# Design review: a nanobody against a cupin surface

The nanobody covered a patch of strands and loops on a cupin type-2 domain-containing protein, with a helix at one edge. This surface mixed exposed backbone, nonpolar side chains and charged groups.

Target sequence: MEGRPMPITDPGPKPHVFDIEKATTGNDTYRTVAWTGRYLQVTLMSIPVGESIGLEVHPETDQFLRLEAGKGRCVMGPSEKDLPFQEDVEDDWAIQVPAGTWHDVINTGDEPLKLYVVYAPVHHAQGIVQQTAEDAEQDEESGKDEPPAYSVQPGEGKPDQTA

Starting nanobody: DVQLVESGGGLVQPGGSLRLSCAASGFTIRDYIMGWFRQAPGKEREFIGAIYRNVDVTFYAVSVKGRFTISRDNSKNTLYLQMNSLRPEDTAVYYCAATSGNSIRQSRFGYWGQGTLVTVSS

This is the structural model for those sequences.
């Protein structure tokens, strides 16, 4: 055996364990969904030098991002034209993006930016693999990148607590 | 009607400095990734540097890092390239470019100026 890691395969909402640092640093795709539960989702990303995740906002989704390799600049704010939160980020740093916050992460280093993202609630199709940002755009436009029916989406469940 | 017009090119001696300008009309440069490229005779077009939309994140090719500086003046809708410590190998036609995307790859730039010639020689 040549020591290659096994391909990441999203088993859906089943118990699952994997080496996330090795999976993240070894991922060469723009996005690979690694695990999809009912309430949260884990994805792996690789962003080429001089590119970014893309400026966007998720009205009802929190995101947790953890960098495993590379350097970037994180920008956030109340609108696409007003991004006053700006921080340089690097290997082992974490980024928390509250719901409703415009954000982007720009690869400012000289190697691919490797990170994983936890979405709550689920945002992408179970197990989808997108080799490039253009593939991701095409999947979204064609309706192929939708959360699975078993996931809990905003407005579908009861409040999270009895209070 | 989108236009990018470069100016400021000319003849300069090695070690000299030159500032290029790129006046934009038909769109607001703050909303775009703005880039500088160059093409020497007989060579492919080469990325020089870029500045991201809305924020002052800049990128530079290794060959010019430390010598060239990109800036913009949003009130004048103008992009600048300050070139210092010029060398004969910097001789090229310099192009200003813009993209609405998230990438500084040349193929992603949809708007280009006509170019301005910079010649570095004794």
């Amino acid at each position: 055996m040549e020591g290659r890691p096994m391909p990441i395969t999203d088993p859906g909402p089943k118990p699952h364990v994997f080496d996330i640092e090795k999976a993240t640093t070894g991922n060469d795709t723009y996005r690979t969904v690694a695990w999809t539960g009912r309430y949260l989702q884990v994805t792996l990303m690789s962003i080429p030098v001089g590119e970014s995740i893309g400026l966007e906002v998720h009205p009802e989704t929190d995101q947790f991002l953890r960098l495993e390799a590379g350097k970037g600049r994180c920008v956030m704010g109340p609108s696409e034209k007003d991004l006053p939160f700006q921080e340089d980020v690097e290997d082992d740093w974490a980024i928390q993006v509250p719901a409703g916050t415009w954000h982007d992460v720009i690869n400012t280093g000289d190697e691919p930016l490797k990170l994983y993202v936890v979405y709550a609630p689920v945002h992408h199709a179970q197990g989808i693999v997108q080799q490039t940002a253009e593939d991701a755009e095409q999947d979204e436009e064609s309706g192929k990148d939708e959360p699975p029916a078993y996931s809990v989406q905003p407005g579908e469940g009861k409040p999270d607590q009895t209070a | 009607d989108v236009q990018l017009v470069e100016s400021g090119g000319g003849l300069v001696q090695p070690g000299g400095s030159l500032r290029l300008s790129c006046a934009a009309s038909g769109f607001t440069i703050r909303d775009y990734i703005m880039g500088w490229f160059r093409q020497a005779p007989g060579k492919e077009r080469e990325f020089i540097g870029a500045i991201y939309r809305n924020v002052d994140v800049t990128f530079y090719a290794v060959s010019v890092k430390g010598r060239f500086t990109i800036s913009r003046d949003n009130s004048k809708n103008t992009l600048y390239l300050q070139m210092n410590s010029l060398r004969p190998e910097d001789t090229a036609v310099y192009y200003c470019a813009a993209t609405s995307g998230n990438s500084i790859r040349q193929s992603r730039f949809g708007y280009w100026g006509q170019g301005t010639l910079v010649t570095v020689s004794s």

Residues were numbered sequentially along each chain, not by an antibody scheme. The binder's CDR2 lay across target strand residues R73 and I106, CDR3 followed the target's G50–G54 loop and reached its helical E134, and CDR1 met target K81.

Binding was judged from predicted interfaces, so structures and outcomes alike were computed, not measured. Each design was made from, and compared with, the best one so far, called the working design.

## CDR2 and the surface around target I106

The first design combined R30S and Y52W. Binder R30 had hydrogen-bonded to the backbone of target K81, and binder Y52 had rested on target I106. Predicted affinity went up sharply. Binder S30 made no steady contact, but W52 covered target G50, E51 and S52 as well as I106, and binder V55 gained target V75. The larger indole probably helped by bridging loop and strand, although the edits were not separated. Both were carried forward.

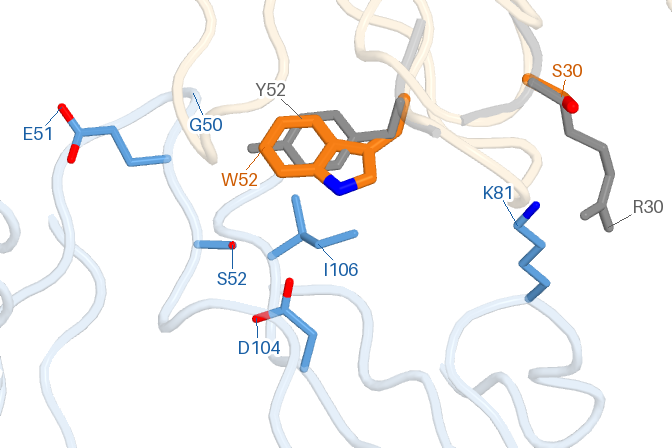
Y52W and R30S near target G50–S52, K81 and I106, with old side chains gray, new ones orange and target residues blue. Dashes in these pictures mark polar contacts in a single prediction; the description keeps to bonds found in a majority of the models.

W52I, F59Y and I104Q came next. Binder W52 had formed that bridge, F59 had covered target G50 and I106–T108, and binder I104 had lain against target G50, with a hydrogen bond between their backbones. Relative to the working design, modelled affinity was far lower. The variant could not be placed reliably, so its contacts were unknown. Losing the broad indole was one plausible cause.

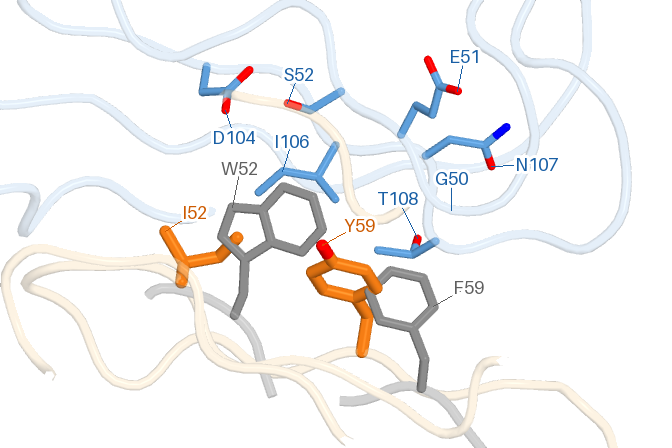
F59Y and W52I beside target G50–S52 and I106–T108.

Another design carried V55N, F59Q and S103Y. Binder V55 had touched target V75 and Q86, F59 had covered the patch around target I106, and binder S103 had hydrogen-bonded to target E51. Against the target, this variant was predicted to perform much worse than the working design. No dependable pose emerged. Polar amides may have been poor substitutes for nonpolar packing, and tyrosine may have crowded the serine site.

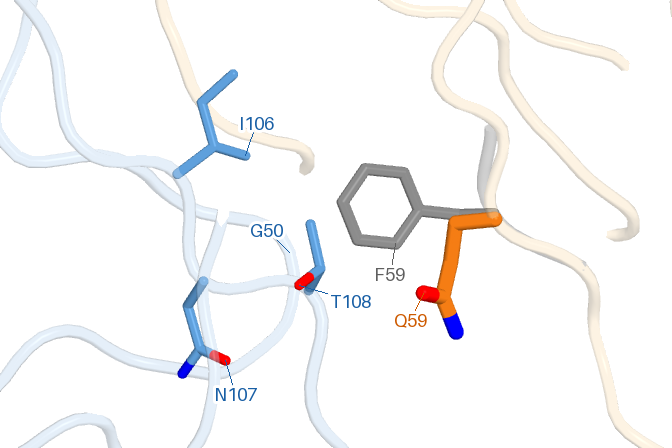
F59Q laid onto the earlier design's pose, with target G50 and I106–T108.

W52Y, R53K and R108S changed the binder's bridging tryptophan, an arginine without steady contact and an arginine that grazed target E134, respectively. Affinity was estimated to be far below that of the working design. The pose shifted, Y52 only brushed target D104 and I106, and neither K53 nor S108 engaged. Binder N102 lost its backbone bond to target S52, while binder V55 and F59 lost target Q86 and N107, respectively. The indole may therefore have helped position both binder loops.

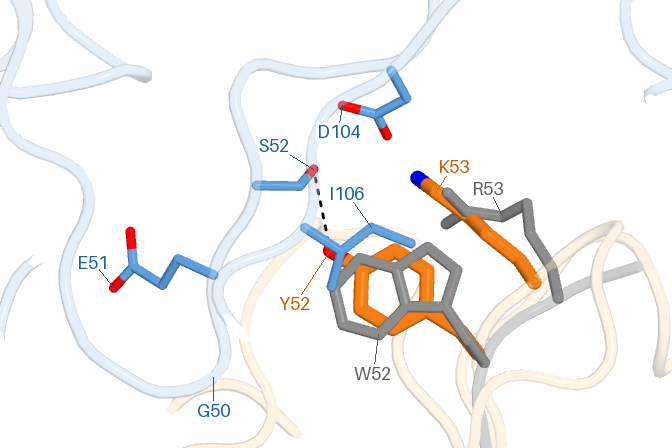
W52Y and R53K with target G50–S52, D104 and I106.

## The target loops at G50–S52 and E80–K81

N54S was paired with I104F. Binder N54 had skimmed target E80 and K81, while I104 had held target G50. The pair was predicted to weaken binding greatly. Binder S54 hydrogen-bonded to the backbone of target E80, F104 kept the isoleucine's contacts, and binder N102 added a bond to the backbone of target S52. However, binder W52 and F59 came off target G50, and binder S103 lost its bond to target E51. The bulkier phenylalanine may have disturbed its neighbours more than the new bonds could offset.

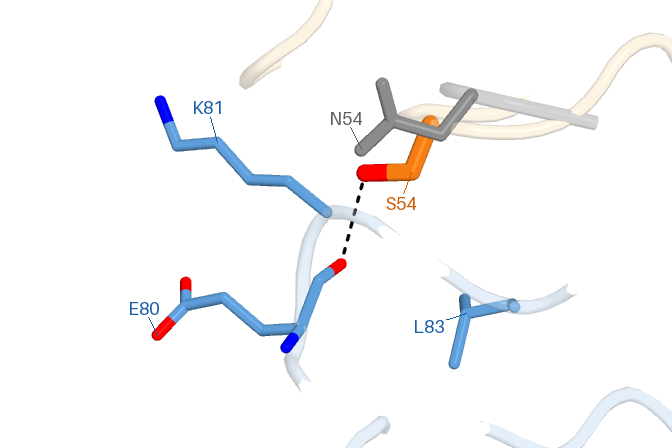
N54S beside target E80, K81 and L83.

W52Y and V55T altered the binder's bridge to target G50–S52 and its contact with target V75 and Q86. Following these edits, the complex showed severely impaired predicted binding. Its arrangement was uncertain. A smaller ring and a hydroxyl in place of a methyl both reduced nonpolar surface, which may explain the loss.

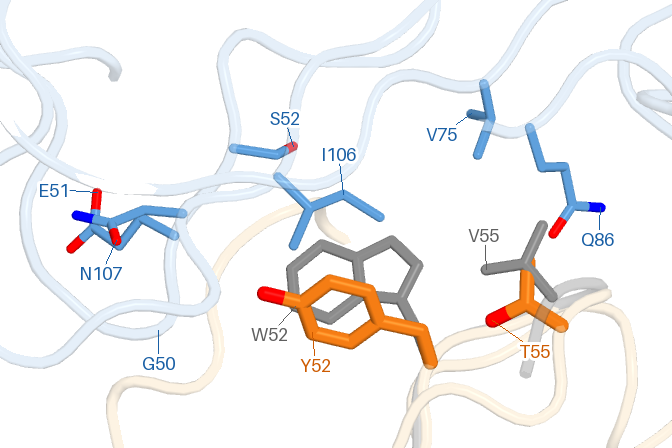
W52Y and V55T laid onto the earlier design's pose, with target G50–S52, V75, Q86 and I106.

W52R and I104V replaced binder residues that had both leaned on target G50. Predicted affinity fell steeply, and no trustworthy pose was found. Flexible, charged arginine probably could not reproduce the indole's broad face, while valine offered less packing surface than isoleucine.

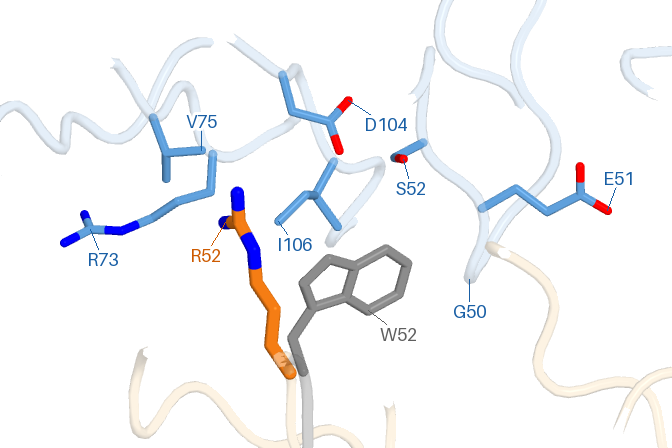
W52R laid onto the earlier design's pose, with target G50–S52, R73, V75, D104 and I106.

N54G, S100G and S107E involved binder residues with little direct role: only N54 had touched the target, lightly, at E80 and K81. Computed affinity was similar to that of the working design, which was retained. None of the new residues made steady contact, suggesting that the asparagine had contributed little. This also cast more suspicion on I104F in the earlier pair.

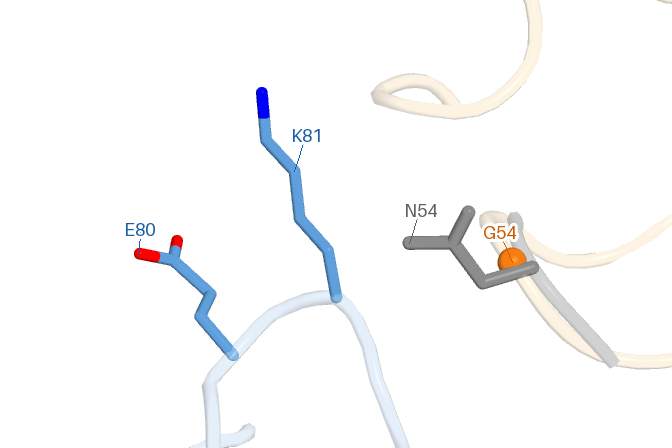
N54G beside target E80 and K81.

S103K and I104Y changed the binder residues that had held target E51 and G50, respectively. In prediction, the variant performed far worse than the working design. It had no reliable placement. Lysine might have paired with the glutamate, but two larger side chains probably fitted poorly where the backbones ran so close.

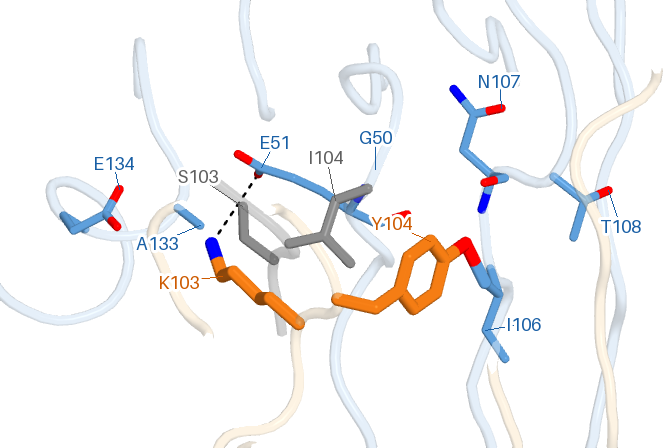
I104Y and S103K with target G50, E51, I106–T108, A133 and E134.

## The strand surface at target R73

D31S, V57I and F109Y were tried together. Binder D31 had formed a salt bridge with target K81, V57 had sat against target R73 and I106, and binder F109 had lacked steady contact. The edits weakened modelled binding. S31 only grazed target K81, I57 kept only target R73, and Y109 stayed unengaged. Binder V55 also lost target V75, and binder F59 lost target N107. Either the missing charge pair or the disturbed packing could have been responsible.

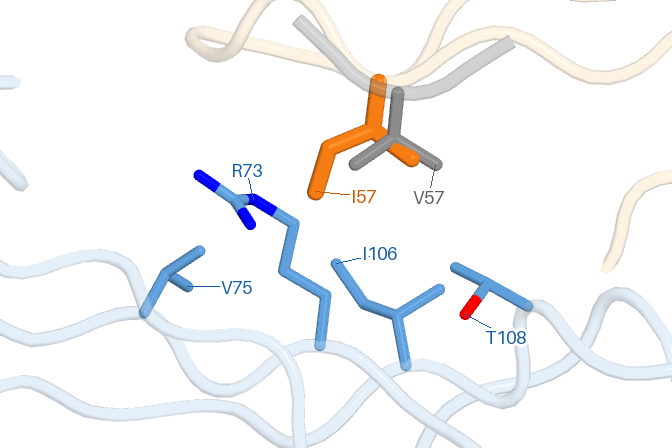
V57I among target R73, V75, I106 and T108.

V57P and N102S changed the same valine and the binder asparagine that had touched target G54 and bonded to the backbone of target S52. After these edits, computed binding was heavily impaired. P57 met target R73 and T108 but not I106, S102 kept the backbone bond but lost target G54, and binder F59 again lost target N107. Both replacements of V57 had given up target I106, suggesting that valine's shape mattered.

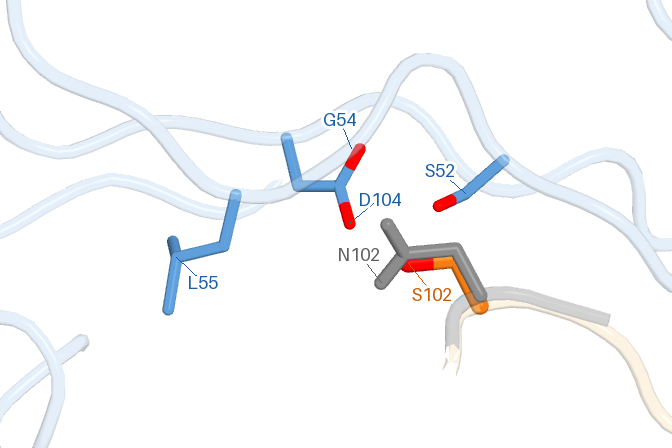
N102S beside target S52, G54, L55 and D104.

## CDR2 from target L55 to I106

I29F, N54F and G101A formed the next design. Of the original binder residues, only N54 had reached the target, brushing E80 and K81. Predicted affinity went up, and all three edits entered the working design. Binder F54 packed against target L55, E80 and K81, while F29 and A101 made no steady contact. The ring probably gained from covering leucine and the aliphatic parts of the charged residues, though the other edits could have helped shape the binder's loops.

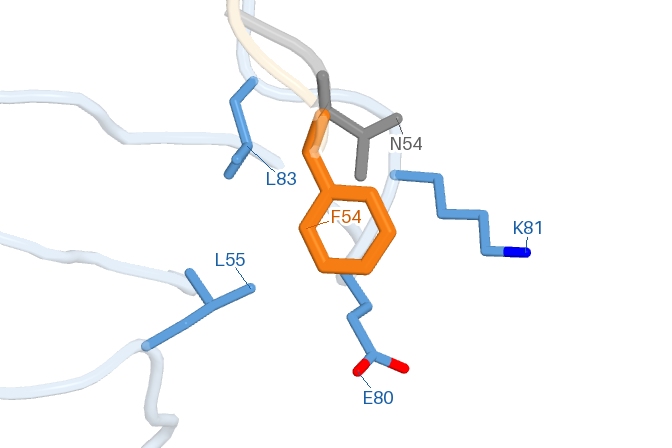
N54F with target L55, E80, K81 and L83.

F54G and V55I replaced that ring and the binder valine now touching target V75, L83 and Q86. Expected affinity was lower than the working design's. Binder G54 had no steady contact, and I55 touched target V75 and I106 only. Glycine had earlier been tolerated in place of asparagine, so the decline plausibly reflected losing the ring's extra packing, with a possible cost from isoleucine.

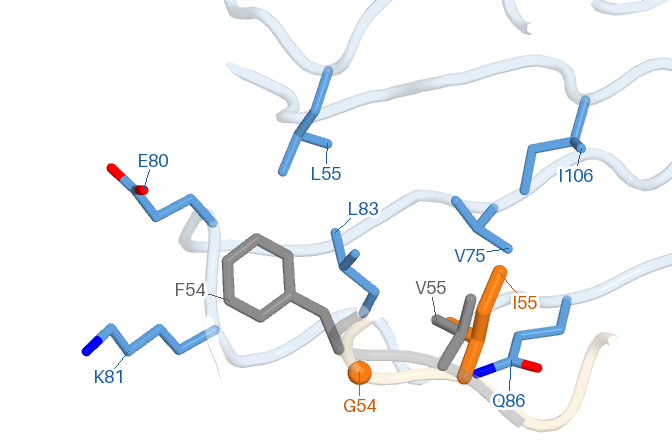
V55I and F54G with target L55, V75, E80, K81, L83, Q86 and I106.

V57Y was combined with R108F. Binder V57 had contacted target R73 and I106, and R108 had formed a salt bridge with target E134. The variant was predicted to perform much worse than the working design, and its pose was unresolved. Tyrosine may have overfilled the valine site, while phenylalanine could not supply the charge pair.

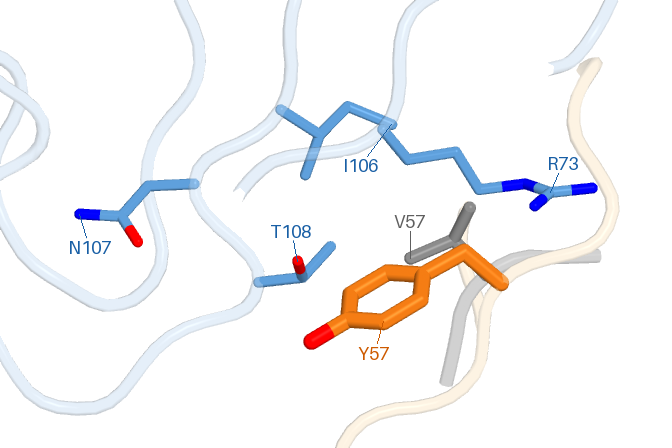
V57Y beside target R73 and I106–T108.

F29V and W52Y changed a binder residue without steady contact and the tryptophan spanning target G50–S52 and I106. Estimated affinity was far lower than that of the working design. V29 remained unengaged, Y52 retained only target S52 and I106, and binder N102 lost its backbone bond to target S52. This again suggested that tyrosine was too small to stand in for tryptophan, although an indirect effect of F29V remained possible.

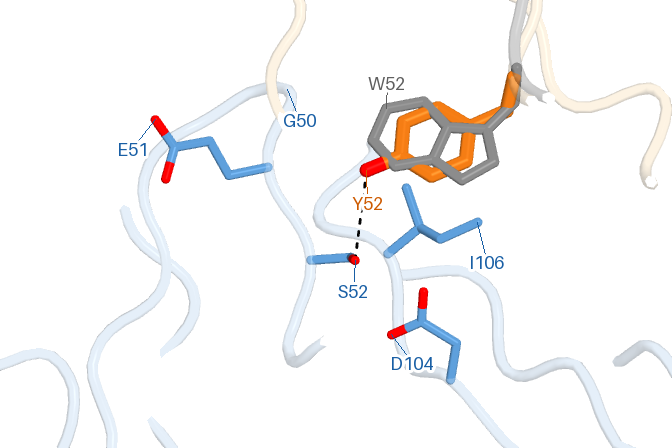
W52Y with target G50–S52, D104 and I106.

## The whole interface

The best design carried I29F, R30S, Y52W, N54F and G101A. Its interface was modelled with confidence, and its predicted binding was far better than the starting nanobody's.

Final sequence: DVQLVESGGGLVQPGGSLRLSCAASGFTFSDYIMGWFRQAPGKEREFIGAIWRFVDVTFYAVSVKGRFTISRDNSKNTLYLQMNSLRPEDTAVYYCAATSANSIRQSRFGYWGQGTLVTVSS

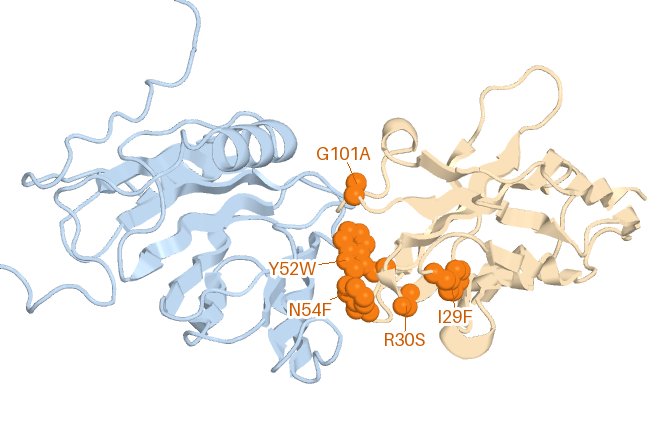
The final complex, with the target pale blue, the binder pale orange and side chains that differ from the start as orange spheres.

The predictions favored a nonpolar CDR2 face on the binder: tryptophan at 52 bridging target G50–S52 and I106, phenylalanine at 54 against target L55, E80 and K81, and phenylalanine at 59 over target G50 and I106–T108. Compact valines at binder 55 and 57 appeared to suit the strands.

In CDR3, they favored binder N102 and I104 bonding to the backbone of target S52 and G50, with a small hydroxyl side chain at binder 103 for target E51. Binder D31, R105 and R108 supplied salt bridges to target K81, E51 and E134, respectively, although R105 was never varied.

The predictions disfavored designs that replaced binder W52, put more polar groups at 55 or 59, reshaped 57, enlarged 103 or 104, or removed the charges at 31 or 108. Because every design combined edits, each preference for a single position remained an inference.